# Fitting a minibinder to the helices of a Nocardia ferredoxin

A histidine stands out among the alanines of the last helix in this target, a ferredoxin sequence from Nocardia. An 86-residue minibinder is modelled against that helix and the neighbouring N-terminal one. Every structure and binding outcome here is a prediction, with no experimental measurement behind it.

Target sequence: MTDLTIQNAINHLLGCHRRCEHQITESLGRGGEHATARHVQTLRDCSELCRVAGDMLDRNSEWDSRVCELTARVCTDTAERCDRLGETACASVCRAAAEACHAFVSAAAV

Starting binder: QLPRIAATAYFVLAAQVAALNPEGYRVAKKHEQSFKEAESYEEVDQALVAVKRELVSRGFDEEQLQRIVDQARELIRQARRRAARN

Predicted complex (target, then binder):
Amino acid sequence: MTDLTIQNAINHLLGCHRRCEHQITESLGRGGEHATARHVQTLRDCSELCRVAGDMLDRNSEWDSRVCELTARVCTDTAERCDRLGETACASVCRAAAEACHAFVSAAAV
Amino acid sequence: QLPRIAATAYFVLAAQVAALNPEGYRVAKKHEQSFKEAESYEEVDQALVAVKRELVSRGFDEEQLQRIVDQARELIRQARRRAARN
């Protein structure tokens, strides 16, 4: 496993964490279908999981592959929801984080 | 070993271009099968170049894409060096 793959995942996860936090504020301000409890909870869960996964990767946790597998799924689902609501910037960042997690899991399987 | 390295290179590329905009993700996804079918590192590199070429034709910044491709190439080089030591 290369340091580039680990750094790539950490950087994208941090970016996704921050984007989701900003999106929660923006979505609550917009109201309506953007501000539903379900959507806000989705963004919050994705934000928290990205933060935790990034921290675990940073300390080389034995659980890194498992947390990245879960995080990739959550980020993918979050991106799909954001797209349906027109929150395209958040969707793009979440997809990037999901693919970075897939890269880590793929490299770790060696 | 090659299939895992090819998949890793694909996902690193996909992460970087998806961050640029949704079209980057769609183009990367369109080419994913080429990485899965690659039977040599030369074919993985050809797949990387093909994604870059298509994205350039869609108006993406070529210098930025070249940096992304070069990152994936470095990942492949490092993986090959590790395999050669075994």
């Amino acid at each position: 496993m290369t340091d580039l793959t680990i750094q790539n995942a950490i950087n994208h996860l941090l970016g996704c964490h921050r984007r989701c936090e900003h999106q929660i504020t923006e979505s609550l301000g917009r109201g309506g279908e953007h501000a539903t409890a379900r959507h806000v909870q989705t963004l919050r869960d994705c934000s928290e999981l990205c933060r935790v996964a990034g921290d675990m990767l940073d300390r080389n946790s034995e659980w890194d592959s498992r947390v990245c597998e879960l995080t990739a799924r959550v980020c993918t689902d979050t991106a799909e929801r954001c797209d349906r609501l027109g929150e395209t910037a958040c969707a793009s960042v979440c997809r990037a984080a999901a693919e970075a997690c897939h890269a880590f899991v793929s490299a770790a399987a060696v | 070993q090659l299939p895992r390295i090819a998949a890793t290179a694909y996902f690193v590329l996909a992460a970087q271009v998806a961050a640029l905009n949704p079209e980057g993700y769609r183009v990367a996804k369109k080419h994913e099968q080429s990485f899965k079918e690659a039977e040599s590192y030369e074919e993985v590199d050809q797949a990387l170049v093909a994604v870059k070429r298509e994205l350039v034709s869609r108006g993406f910044d070529e210098e930025q894409l070249q940096r992304i491709v070069d990152q994936a190439r470095e990942l492949i080089r490092q993986a090959r060096r590790r395999a050669a030591r075994n």

That histidine is target His102. Binder helix 1 runs past it, helix 2 sits by target Thr88 and Arg95, and helix 4 lies near target Leu4. Each variant changes one binder residue in the parent, meaning the best design so far, and is judged against that parent.

## The loop and the middle of helix 1

Binder Asn21, in the loop after helix 1, only grazes target Ser92. Is the p.Asn21Gly variant better, worse or the same as the parent?

Result: Far better in predicted binding, and it becomes the parent. Gly21 also just grazes Ser92, so contacts do not explain the gain. Glycine allows backbone angles that other residues find costly, which may ease the turn between helices.

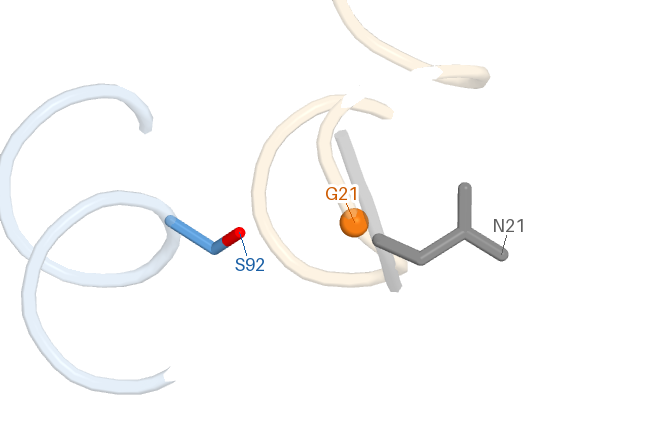
The p.Asn21Gly change beside target Ser92, with the old side chain gray, the new residue orange and the target blue. Each close-up shows one of several predicted models, with close polar atoms joined by dashes; the text goes by what most predictions agree on, which may be fewer bonds.

Binder Phe11, on helix 1, rests against target His102, Ala103 and Ser106. How does p.Phe11Arg affect the binder?

Result: It probably underperforms the parent, which stays. Arg11 forms a salt bridge with target Glu99 and keeps His102 and Ala103, but loses Ser106. The charge pair apparently cannot make up for a flat aromatic ring.

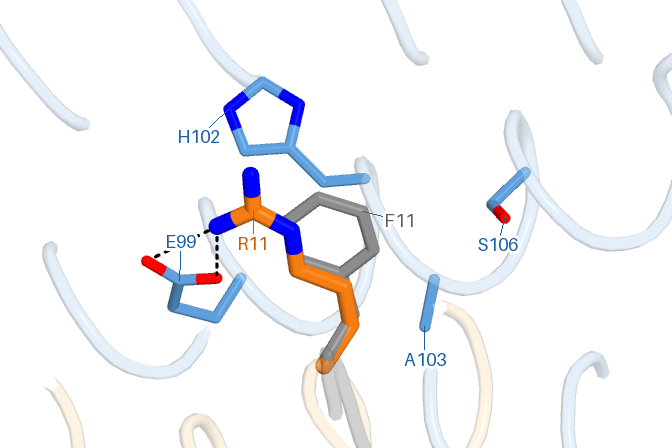
The p.Phe11Arg change with target Glu99, His102, Ala103 and Ser106.

## Helix 4 and the target's chain ends

Binder Ala79, on helix 4, makes no lasting contact with the target. Does p.Ala79Leu damage binding?

Result: It doesn't; predicted binding improves greatly, and Leu79 is carried forward. The leucine reaches target Val110, while binder Leu75 settles against target Leu4 and Thr5. The longer hydrophobic side chain probably fills a gap and helps seat helix 4 against both ends of the target chain.

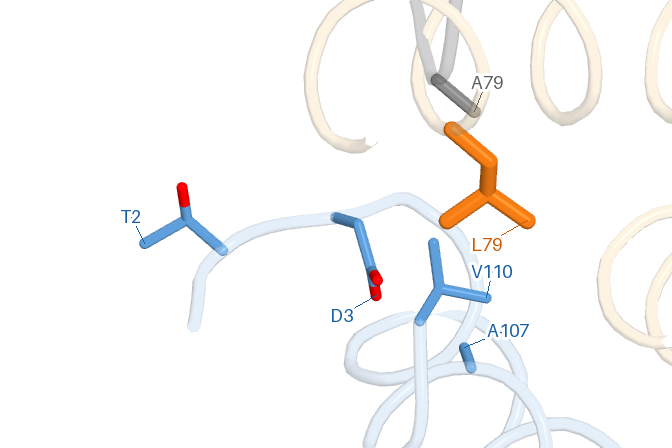
The p.Ala79Leu change with target Thr2, Asp3, Ala107 and Val110.

A turn further along, binder Arg82 touches target Met1 and hydrogen-bonds to the backbone of Ala107. Does p.Arg82Lys improve complementarity at the interface?

Result: No, modelled binding is essentially unchanged, and Arg82 stays. Lysine keeps both interactions and also meets target Val110, hydrogen-bonding to its backbone. Either long, positive side chain seems to suit the exposed carbonyls where the target helix ends.

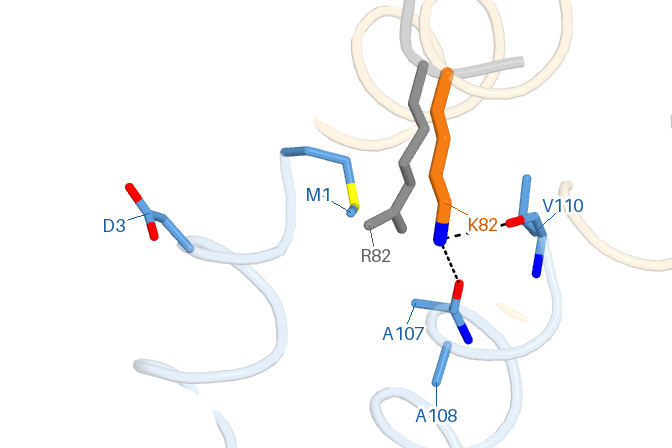
The p.Arg82Lys change with target Met1, Asp3, Ala107 and Val110.

## Along the face of helix 1

Binder Ala19, at the end of helix 1, lightly brushes target His12, Ser92 and Ala96. Does p.Ala19Asp help or hurt?

Result: It hurts predicted binding badly and is dropped. Asp19 only skims His12 and Ala96, and binder Ala18 and Arg82 lose their respective contacts with target Arg95 and Met1. A likely cause is a charge partly shielded from water without a partner to compensate.

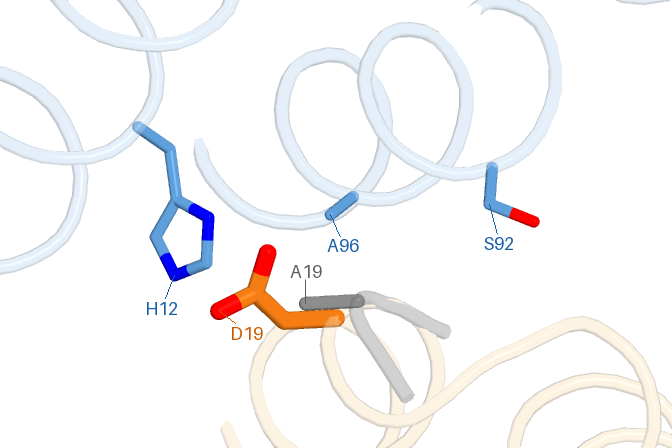
The p.Ala19Asp change with target His12, Ser92 and Ala96.

Back in mid-helix, binder Phe11 lies over target His102, Ala103 and Ser106. Does p.Phe11Gln make the binder bind better?

Result: No, it is predicted to bind worse, so Phe11 stays. Glutamine hydrogen-bonds to Ser106 and the backbone of Ala103, but binder Arg4 and Thr8 lose their own bonds to Ser106. The amide may compete with them while offering less packing surface than the ring.

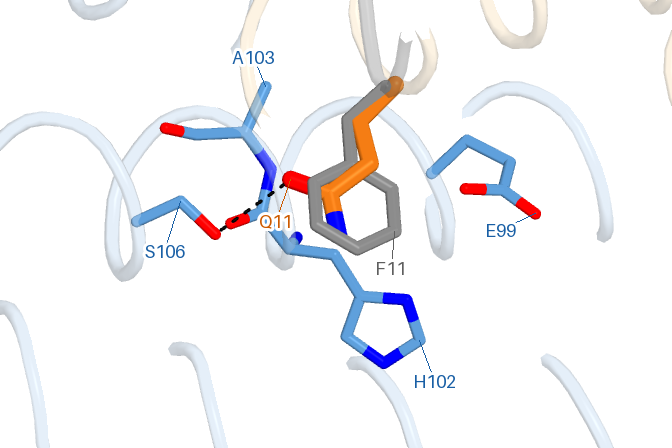
The p.Phe11Gln change with target Glu99, His102, Ala103 and Ser106.

Leucine offers the same target patch a hydrophobic side chain with no ring. Is the p.Phe11Leu variant better, worse or the same as the parent?

Result: Worse, by prediction, and the parent stands. Leu11 still meets target His102 and Ala103 but misses Ser106, which also loses its hydrogen bond with the backbone of binder Arg4. Hydrophobicity alone appears insufficient here.

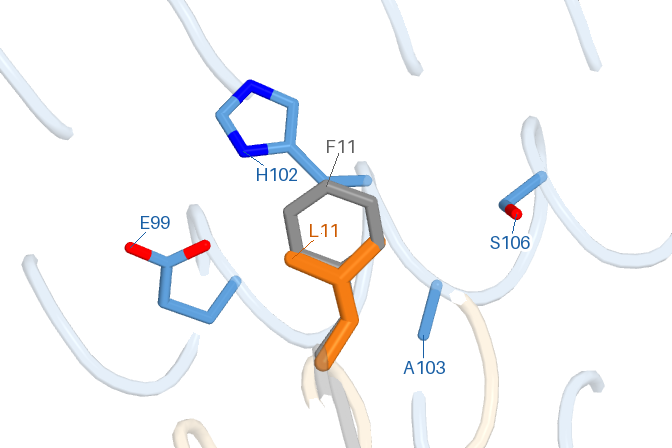
The p.Phe11Leu change with target Glu99, His102, Ala103 and Ser106.

A turn earlier, binder Thr8 hydrogen-bonds to target Ser106 and sits against Ala107. How does p.Thr8Tyr affect the binder?

Result: It probably underperforms the parent and is not kept. Tyr8 hydrogen-bonds to target Thr5 instead and touches Ala103 and Ala107. Target Ser106 also loses its interactions with binder Arg4 and Phe11, and Thr5 parts from binder Leu75. The bulky ring seems to unsettle neighbours that threonine accommodates.

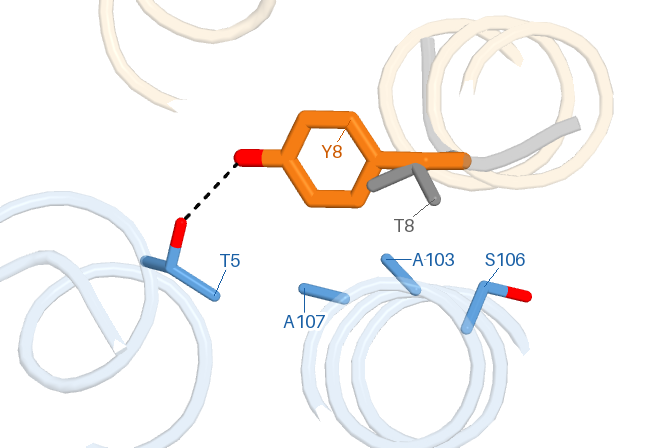
The p.Thr8Tyr change with target Thr5, Ala103, Ser106 and Ala107.

Isoleucine is another hydrophobic substitute for binder Phe11, whose ring spans target His102, Ala103 and Ser106. Does p.Phe11Ile damage binding?

Result: It does; predicted binding suffers severely, and Phe11 remains. The variant cannot be placed reliably on the target, so there are no contacts to interpret. Isoleucine lacks the ring and, unlike leucine, branches right beside the backbone, which may fit this helical position especially poorly.

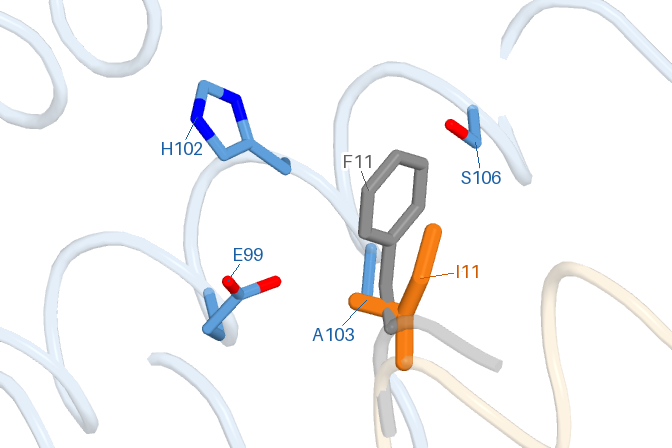
The p.Phe11Ile change with target Glu99, His102, Ala103 and Ser106.

Binder Ala19 has only glancing contact with target His12, Ser92 and Ala96. Does p.Ala19Tyr improve complementarity?

Result: No, computed binding is about the same, and Ala19 stays. Tyrosine lies against target His12, Val93 and Ala96 without evident benefit. Since a large residue fits, the trouble with aspartate was probably charge rather than size.

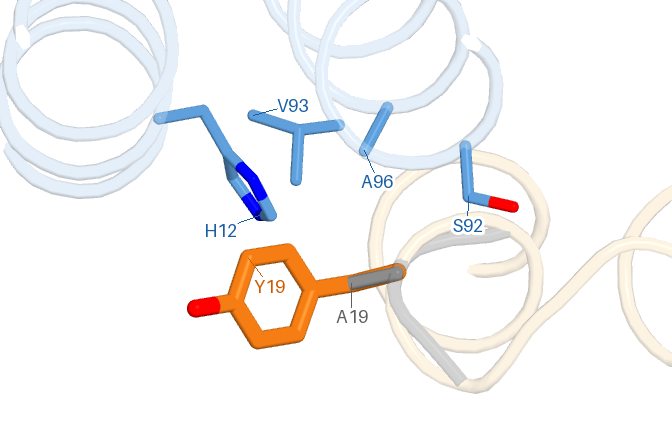
The p.Ala19Tyr change with target His12, Ser92, Val93 and Ala96.

## The flanks on helices 4 and 2

Binder Gln78, on helix 4, leans on target Leu4. Does p.Gln78Leu help or hurt?

Result: Neither, as modelled, so the parent is retained. Leu78 keeps the Leu4 contact, and binder Thr8 gains a hydrogen bond to the backbone of target Ala107, while binder Arg82 leaves target Met1. A more hydrophobic partner for Leu4 seems to add little here.

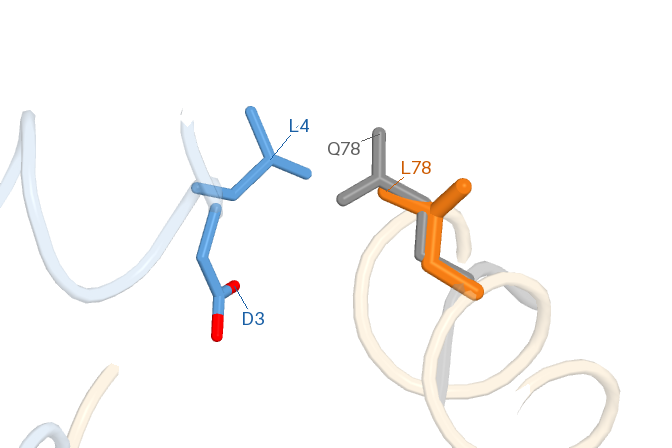
The p.Gln78Leu change with target Asp3 and Leu4.

Valine puts a shorter side chain where binder Gln78 meets target Leu4. Does p.Gln78Val make the binder bind better?

Result: No, predicted binding stays about the same, and Gln78 remains. Val78 has no consistent target contact, and binder Arg82 again leaves target Met1. Neither lost contact appears to bear much load.

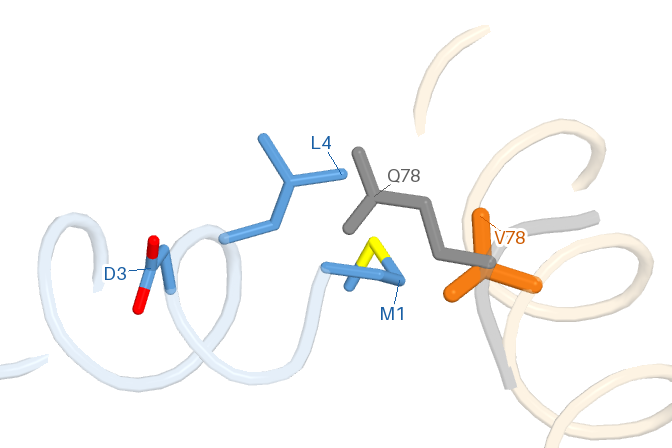
The p.Gln78Val change with target Met1, Asp3 and Leu4.

On helix 2, binder Tyr25 lies across target Arg95 and Glu99. Is the p.Tyr25Trp variant better, worse or the same as the parent?

Result: About the same in predicted binding, so Tyr25 stays. Tryptophan keeps Arg95 but gives up Glu99, and the backbone of binder Arg4 loses its bond to target Ser106. Either ring may cover the arginine adequately.

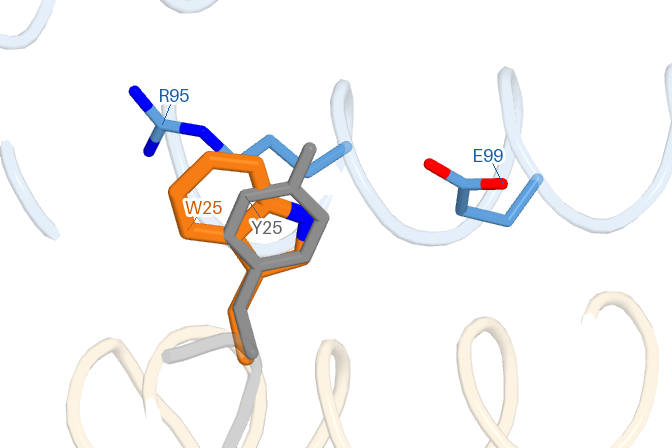
The p.Tyr25Trp change with target Arg95 and Glu99.

## Helix 1 between the target's helices

Binder Val12, on helix 1, is just within reach of target Thr5, Asn8 and Ala103. How does p.Val12Phe affect the binder?

Result: It probably outperforms the parent and takes its place. Phe12 rests against target Asn8, and binder Leu79 gains contact with target Ala107, although binder Arg82 leaves target Met1. The larger side chain plausibly fills space that valine leaves open.

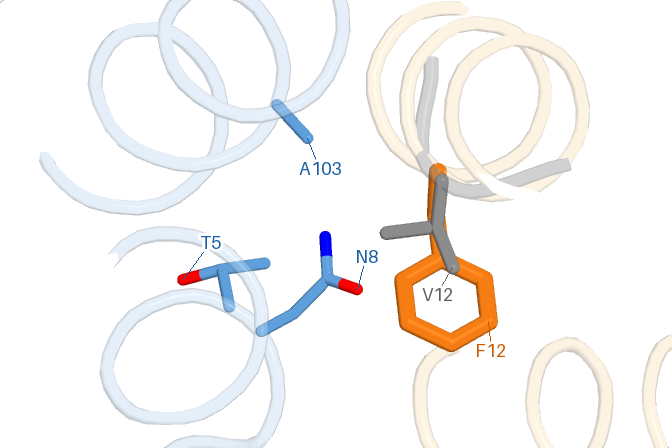
The p.Val12Phe change with target Thr5, Asn8 and Ala103.

Binder Ala15 sits against target His12, Glu99 and Ala100. Does p.Ala15Asn improve complementarity?

Result: No, predicted binding worsens, and Ala15 stays. Asparagine hydrogen-bonds to target Asn8, His12 and the backbone of Ala96. However, binder Gln16 loses its bond to His12, binder Phe12 shifts from target Asn8 to Leu4, and binder Pro22 leaves target Thr88. The added bulk probably crowds a spot sized for a methyl group.

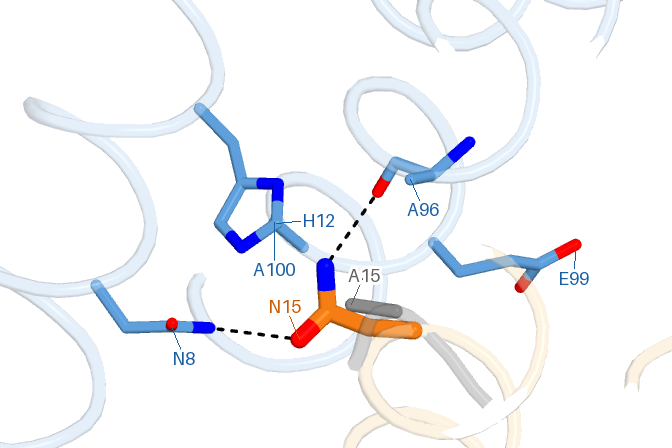
The p.Ala15Asn change with target Asn8, His12, Ala96, Glu99 and Ala100.

Binder Phe11 still covers target His102, Ala103 and Ser106, and tyrosine adds a hydroxyl to its ring. Does p.Phe11Tyr help or hurt?

Result: Neither; expected binding is about level, and the parent keeps Phe11. Tyr11 touches the same target residues. Set beside arginine, glutamine, leucine and isoleucine, this suggests that the aromatic ring is what the patch favors.

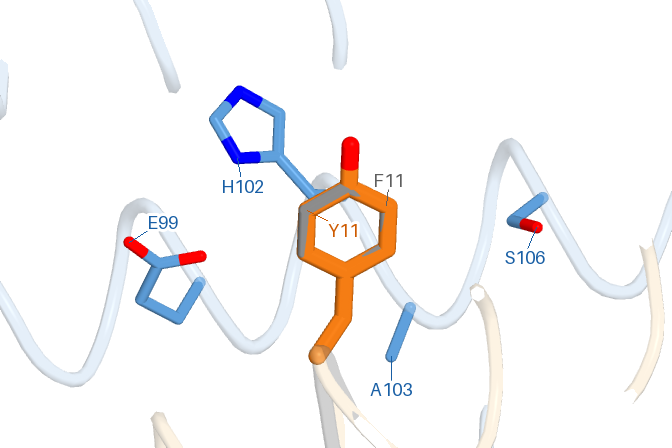
The p.Phe11Tyr change with target Glu99, His102, Ala103 and Ser106.

## The whole interface

The best design is p.Val12Phe/p.Asn21Gly/p.Ala79Leu. It is predicted to bind far better than the starting binder, and its interface is modelled with confidence.

Final binder: QLPRIAATAYFFLAAQVAALGPEGYRVAKKHEQSFKEAESYEEVDQALVAVKRELVSRGFDEEQLQRIVDQARELIRQLRRRAARN

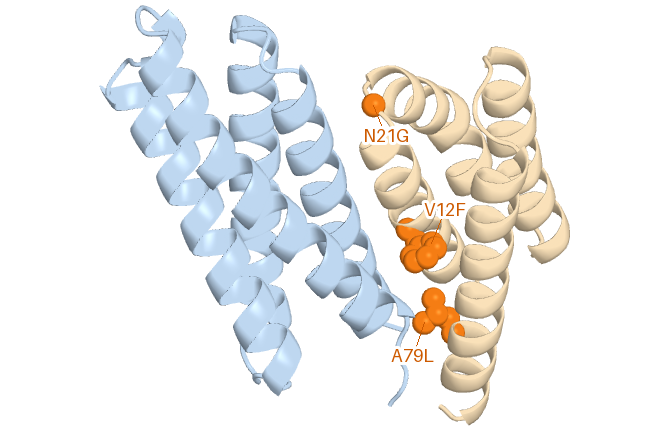
The final complex, with the target pale blue, the binder pale orange and the side chains that differ from the start as orange spheres.

What does this target want? On binder helix 1, the predictions favor phenylalanine or tyrosine at position 11, over target His102, Ala103 and Ser106, and phenylalanine at 12, against target Asn8. Around those rings they favor smaller residues: threonine at 8, hydrogen-bonded to target Ser106, and alanine at 15, between the target's helices. Beyond helix 1, they favor glycine in the loop at 21 and leucine at 79, reaching target Ala107 and Val110.

Other binder positions look more forgiving, accepting tyrosine at 19, tryptophan at 25, leucine or valine at 78 and lysine at 82. The predictions disfavor a negative charge at 19, added bulk at 8 or 15, and a non-aromatic residue at 11, especially isoleucine. At positions 8, 11 and 15, they consistently prefer a well-fitting shape to a new hydrogen bond or salt bridge.